Mutating a minibinder against Nus factor SuhB

Our target is Nus factor SuhB from Escherichia coli: MHPMLNIAVRAARKAGNLIAKNYETPDAVEASQKGSNDFVTNVDKAAEAVIIDTIRKSYPQHTIITEESGELEGTDQDVQWVIDPLDGTTNFIKRLPHFAVSIAVRIKGRTEVAVVYDPMRNELFTATRGQGAQLNGYRLRGSTARDLDGTILATGFPFKAKQYATTYINIVGKLFNECADFRRTGSAALDLAYVAAGRVDGFFEIGLRPWDFAAGELLVREAGGIVSDFTGGHNYMLTGNIVAGNPRVVKAMLANMRDELSDALKR

We start from this 84-residue minibinder: RRRFFDDDDDLDDLFRRGFRGSPAERRQYLQFLRQAIKNSKKGFSEAAMRALIKFMSFADEDEVEELVGYMRPADRRLYYRLMR

Co-folded model of the target and the binder:
């Protein structure tokens, strides 16, 4: 096991245990709004602190990038831990048990280690670059779909990029002509982990932040899938515009999206 | 073992009737849909309108009436044809 994967798994399990404990005690959970449809709780912050502490005991020199604290610069400019301590905070607040801890380690701009941990289902998704993706130790392979017929696609409303609201509806409309249905689960990290596991056949979303997808993108690639921006390129780390799935599903999704994209979404 | 939730009805509830608990969240969903409708320059295809109708499924009658009121005349005619 990669040494940093071991630390990432330990951190995710500690944070997940804290999250699960607090899930059963909602009266103690304090929520505040950071922006439109963007919430944080004391549990998010506590889980983040547990993850940072766990990383820093082994790697005090590494940079940590988190949803709640932003960039915590280390002395080693090459190694970045990208974390979302609780992806799916709205689900957590509503007592819908679908949320996860997401941890990625990026080395010189390349994701090398990924963990997505669902504490409610006790499902641990892991990957190390070149070693494949696993769920609870079992090797993952994504969907074998050859086109969109019969597929289930995951997505979410781009609440943080509402200028694309009309475009989003038009894209979904085009994809509905072809696929069987779609899912909006409230956790991009789990959506991508589910692409890697073949539980959904593809994924797209507009304007995600790095901590939403950094782990999930390695899971998808290590399960035999691909991740691209909306042009089929590699700019998704900068834009947060993501399509994921097996190569045939992604090609079909991009073809259906192409004529609906604004110039801003083609970058 | 289930993939996301207990069954597909749970996902449909989140998608159609999934009021997320707070009035603020409900308002944000309505604001998103309102913005998508108001900003449409060339109108919605039949497929896009069917998707929009599905996204509006959580809304009550007054909220639907407001959203439909923002539609372009051609989109409103399409909406009523599909709801017939």
């Amino acid at each position: 096991m990669h040494p940093m994967l071991n630390i990432a798994v330990r951190a995710a399990r500690k944070a997940g245990n804290l999250i699960a404990k607090n899930y059963e005690t909602p009266d103690a959970v304090e929520a505040s709004q950071k922006g439109s449809n963007d919430f944080v709780t004391n549990v998010d912050k506590a889980a983040e602190a547990v993850i940072i502490d766990t990383i820093r005991k082994s790697y005090p020199q590494h940079t940590i990038i988190t949803e709640e604290s932003g960039e915590l610069e280390g002395t080693d400019q090459d190694v970045q831990w990208v974390i979302d301590p609780l992806d799916g905070t709205t689900n957590f607040i509503k007592r819908l048990p679908h949320f996860a801890v997401s941890i990625a380690v990026r080395i010189k701009g390349r994701t090398e280690v990924a963990v997505v941990y669902d504490p409610m289902r006790n499902e641990l998704f892991t990957a190390t670059r070149g070693q494949g993706a696993q769920l609870n130790g079992y090797r993952l392979r994504g969907s074998t779909a050859r086109d969109l017929d019969g597929t289930i696609l995951a997505t979410g409303f781009p609440f943080k990029a509402k200028q694309y609201a009309t475009t989003y509806i038009n894209i979904v409309g085009k994809l509905f002509n072809e696929c069987a249905d779609f899912r909006r689960t409230g956790s991009a990290a789990l959506d991508l982990a589910y692409v890697a596991a073949g539980r959904v056949d593809g994924f797209f979303e507009i304007g995600l932040r790095p901590w939403d997808f950094a782990a999930g993108e390695l899971l998808v690639r290590e399960a035999g899938g691909i991740v691209s921006d909306f042009t089929g390129g590699h700019n998704y780390m900068l834009t947060g515009n993501i399509v994921a799935g097996n190569p045939r599903v992604v090609k079909a999704m991009l073809a259906n999206m192409r004529d609906e994209l604004s110039d801003a979404l083609k970058r | 073992r289930r993939r996301f939730f207990d069954d597909d009805d749970d996902l449909d509830d989140l998608f159609r009737r999934g009021f997320r608990g707070s009035p603020a969240e409900r308002r944000q969903y309505l604001q998103f849909l309102r913005q998508a409708i108001k900003n449409s320059k060339k109108g919605f295809s039949e497929a896009a309108m069917r998707a929009l109708i599905k996204f509006m499924s959580f809304a009550d009658e007054d909220e639907v009436e407001e959203l439909v009121g923002y539609m372009r005349p051609a989109d409103r005619r399409l909406y009523y044809r599909l709801m017939r």

Every structure and every effect of a mutation here is predicted by computer rather than measured.

Design 1. With F32L and F55Y, the binder is predicted to hold the target less firmly. Helix 1 loses an aromatic ring and helix 2 gains a hydroxyl. Neither this design nor the start can be placed reliably on SuhB, so contacts offer no explanation.

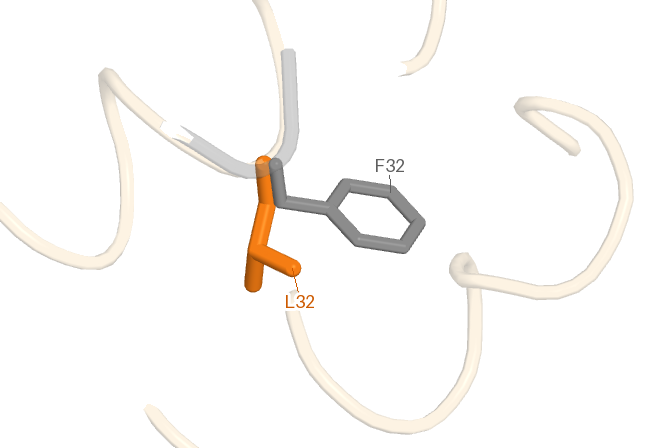
F32L, with the old binder laid onto the new pose, the old side chain gray and the new one orange; target residues, blue in other close-ups, are too distant to draw. Only one of the repeated predictions is pictured each time, with dashes for its possible hydrogen bonds; a bond that most other predictions lack is treated as absent in the text.

Design 2. The modelled interaction of the A36S, N39L variant loses strength against the running best, still our starting sequence. Helix 1 becomes more polar at one spot and greasier at another, but the binding position remains uncertain.

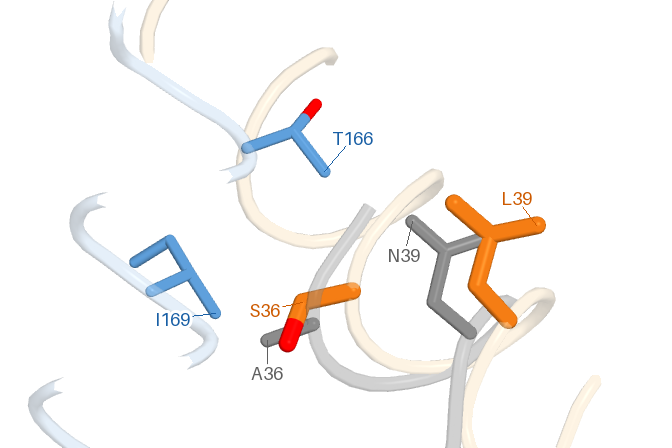
A36S and N39L beside target T166 and I169, with the old binder laid onto the new pose.

Design 3. My expectation is that F15W with A48I weakens binding. Both enlarge hydrophobic side chains, in a loop and in helix 2 respectively. Again we have no dependable contacts to read, and we keep the start.

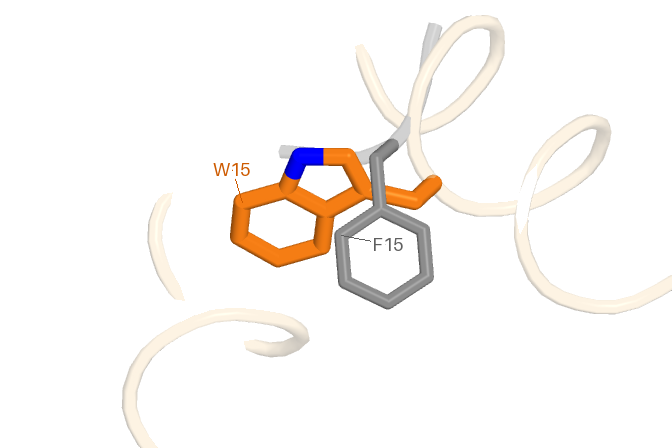
F15W, with the old binder laid onto the new pose and no target residue near enough to draw.

Design 4. The Q28E, A47G mutant is expected to bind far more avidly than the running best. A well-defined complex now appears. Binder E28, in helix 1, lies against target F159 and forms a salt bridge with target K162, which neutral glutamine could not do. Binder G47, in helix 2, only grazes target G173, F176 and N177. The charge pair may help, as may removing a methyl group, but we cannot separate them. Both mutations carry forward.

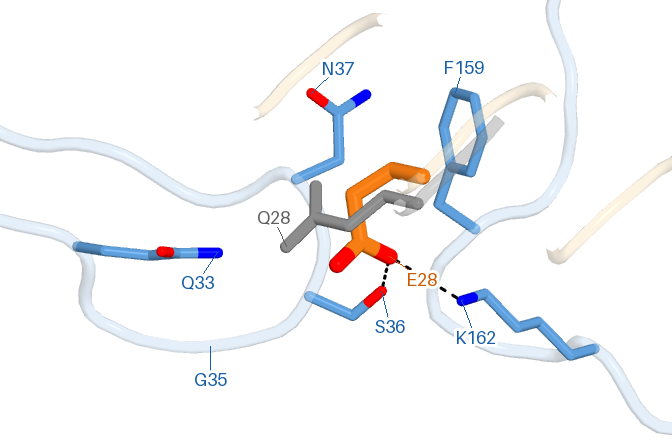
Q28E with target S36, N37, F159 and K162.

Design 5. The Y29M variant's affinity is estimated to be higher than that of the running best. In helix 1, methionine rests on target F157 and F159, as tyrosine did. The pose shifts: binder L14 reaches target T185, while binder L33 and F55 leave target F157 and R184, respectively. Perhaps a flexible, nonpolar chain fits those two rings more easily. We keep Y29M.

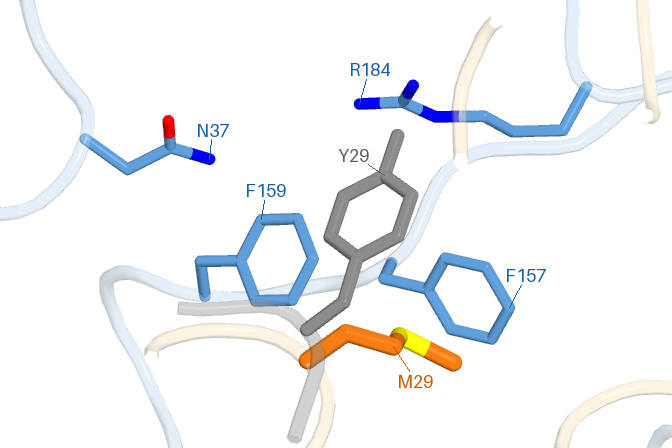
Y29M with target N37, F157, F159 and R184.

Design 6. Checked in silico, E25R with F32Y looks like a large downgrade, and the binder no longer docks convincingly. Both sites lie in helix 1. Binder E25 lightly touches target K94, so arginine may bring repulsion. Binder F32 nestles among target F157, P158, F159, K162, A165 and Y168, a largely nonpolar setting where a hydroxyl could be costly to bury. Either could be responsible, and we keep neither.

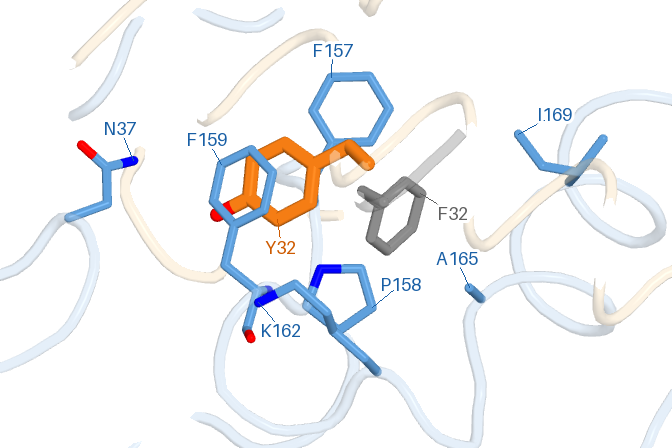
F32Y, laid onto the earlier pose, with target F157, P158, F159 and A165.

Design 7. With L11Y, R17Q, F32Y and A48L, the binder is predicted to hold the target much less firmly, and its placement again becomes uncertain. In the running best, loop residue L11 leans on target R183, loop residue R17 brushes target L96, and A48 in helix 2 skims target I169, N170 and G173. Appearing in two such losses makes F32Y a suspect, though neither isolates it. We drop all four.

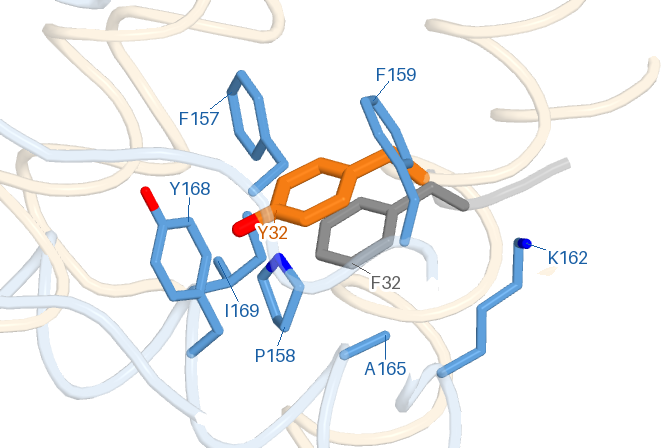
F32Y, laid onto the earlier pose, with target F157, F159, Y168 and I169.

Design 8. The computed interaction of the E28R, A36G variant loses a great deal of strength against the running best. Arginine gives up the salt bridge to target K162 and brings positive charge near target R184, although it hydrogen-bonds to the backbone of target N37. Binder G36 retains a backbone hydrogen bond to target T166 but loses alanine's contact with target A165. The charge reversal and a looser helix 1 are both plausible causes. The running best stands.

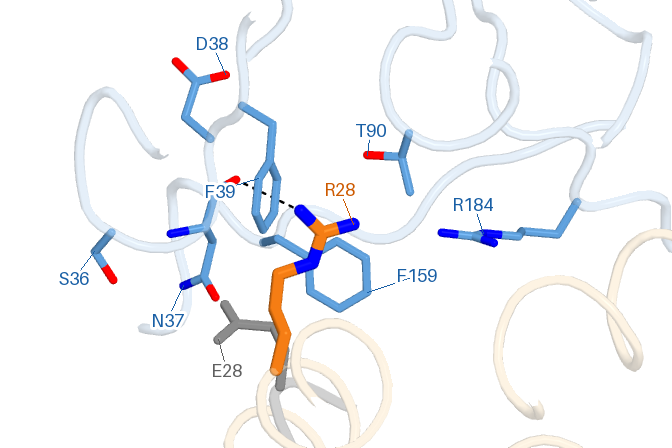
E28R with target N37, F159 and R184.

Design 9. My prediction is that L14F with A51V greatly strengthens binding. Binder L14 sits against target L96, H98 and T185; in the shifted pose, F14 settles among target T155, F157, V172, F182 and R184. In helix 2, binder V51 keeps alanine's contact with target V172 and adds target F176, which binder F15 now reaches too. Better hydrophobic filling probably outweighs the loss of binder E28's salt bridge. Both mutations carry forward and share the credit.

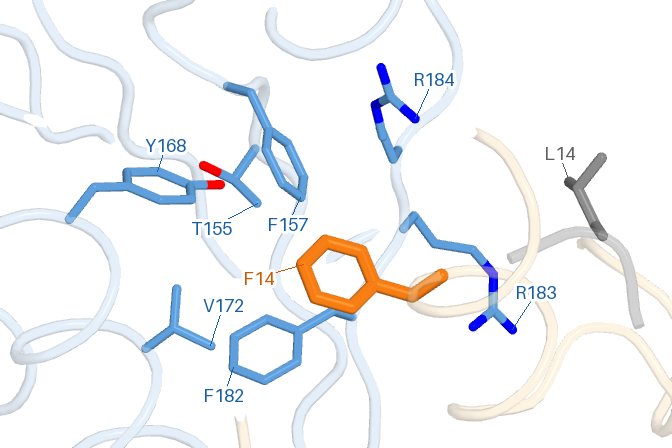
L14F with target T155, F157, V172 and F182, the old binder laid onto the new pose.

Design 10. The S22D, F32L mutant is expected to bind about as well as the running best. In a binder loop, aspartate turns serine's glancing contact with target K94 into a salt bridge, while binder E25 switches from that lysine to target R184. Binder L32 stays on target P158, F159 and A165 but loses target F157, Y168 and I169. Gains and losses may cancel as the pose moves. We adopt neither mutation.

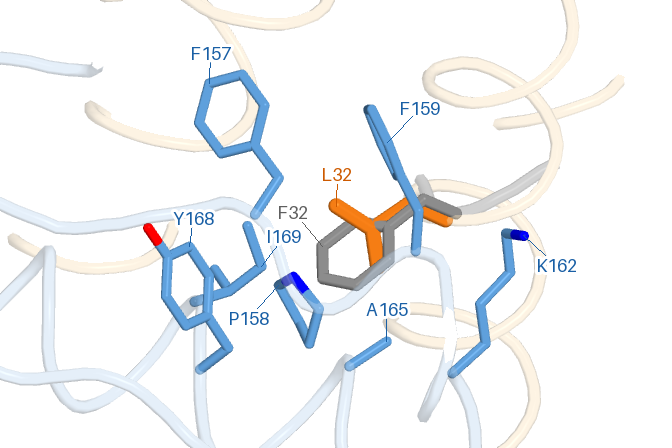
F32L with target F157, P158, F159, A165, Y168 and I169.

Design 11. For L11F, F15W, Q31D and N39G together, affinity is estimated to be higher than that of the running best. In the binder's loop, position 11 moves from target D181 to target H98. Binder W15 retains the contact with target F176, adds target F182, and hydrogen-bonds to target D181, something a phenylalanine ring has no donor for. In helix 1, position 31 eases off target K162, and position 39 still only skims target T166. The loop seems the likelier source of the gain, although F15W also featured in the setback of design 3, so context may matter. All four stay.

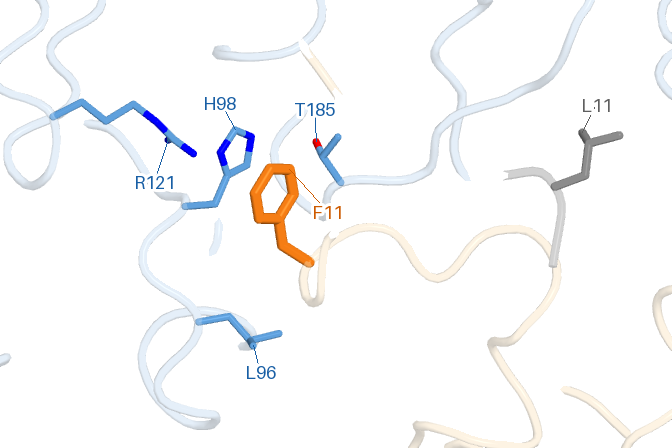
L11F with target L96, H98, R121 and T185, the old binder laid onto the new pose.

Design 12. Checked in silico, F4I looks like a wash. This binder loop residue keeps its contact with target R199 and loses target Y194, suggesting that the latter contact adds little. We retain F4.

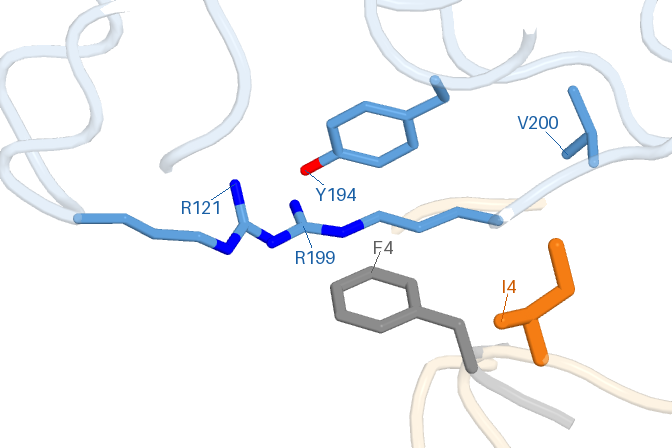
F4I with target R121, Y194, R199 and V200.

Design 13. With A24I, the binder is predicted to hold the target about as firmly. This helix 1 alanine has no consistent partner, and isoleucine merely brushes target N37, so the extra bulk probably has little to fill. We retain A24.

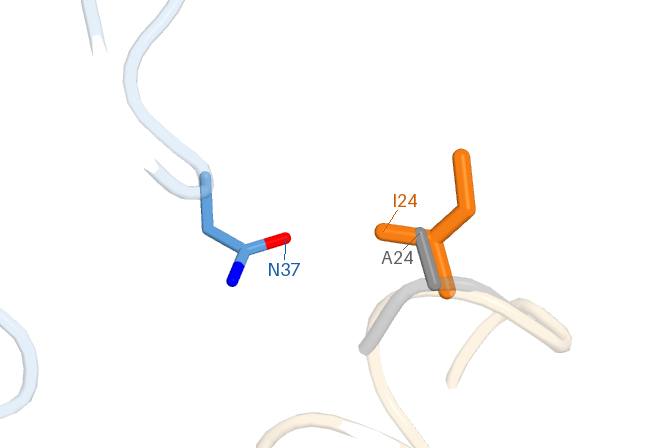
A24I with target N37.

Design 14. The modelled interaction of the F14Y variant loses strength sharply against the running best. Tyrosine leaves the pocket lined by target T155, F157, Y168, V172, F182 and R184, and rests on target L96 instead. The pose shifts, pulling binder W15 off target F176. A single hydroxyl is the only chemical difference, so I infer that the pocket cannot accommodate its size or polarity. We retain F14.

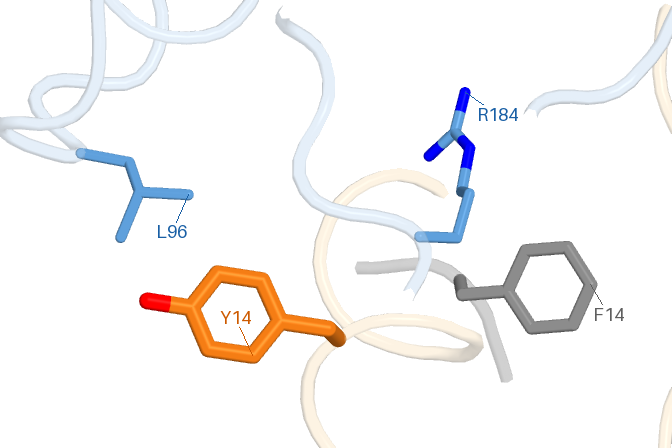
F14Y with target L96 and R184, the old binder laid onto the new pose.

The best overall is design 11, predicted to bind far better than the start. It carries L11F, L14F, F15W, Q28E, Y29M, Q31D, N39G, A47G and A51V: RRRFFDDDDDFDDFWRRGFRGSPAERREMLDFLRQAIKGSKKGFSEGAMRVLIKFMSFADEDEVEELVGYMRPADRRLYYRLMR

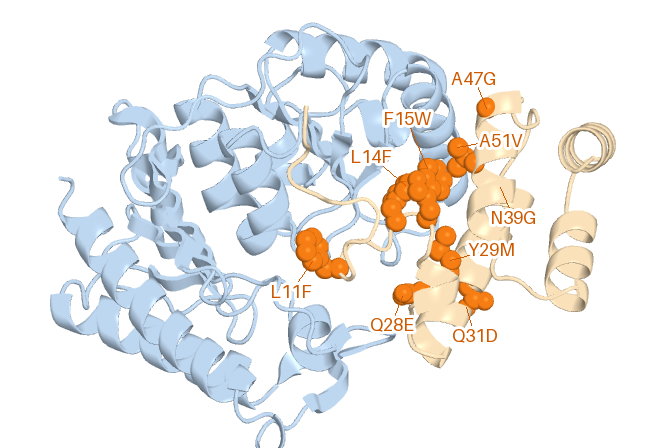
The final complex, with the target pale blue, the binder pale orange, and side chains that differ from the start as orange spheres.

So what does SuhB want from a binder? The predictions favor hydrophobic coverage around target F157, F159, I169, V172 and F176. From the binder's loop, that means phenylalanine at 14 in the pocket, with tryptophan at 15 alongside. From its helices, it means methionine over tyrosine at 29, phenylalanine or perhaps leucine at 32, and nonpolar side chains at 51, 52 and 55. Around this core, binder D12, D13 and E25 pair with target R183, R184 and K94, respectively, while binder positions 4 and 24 show some tolerance.

Above all, the predictions favor avoiding tyrosine at binder position 14. They also caution against tyrosine at 32, arginine at 25 or 28, and glycine at 36, though we see those only in combination with other mutations.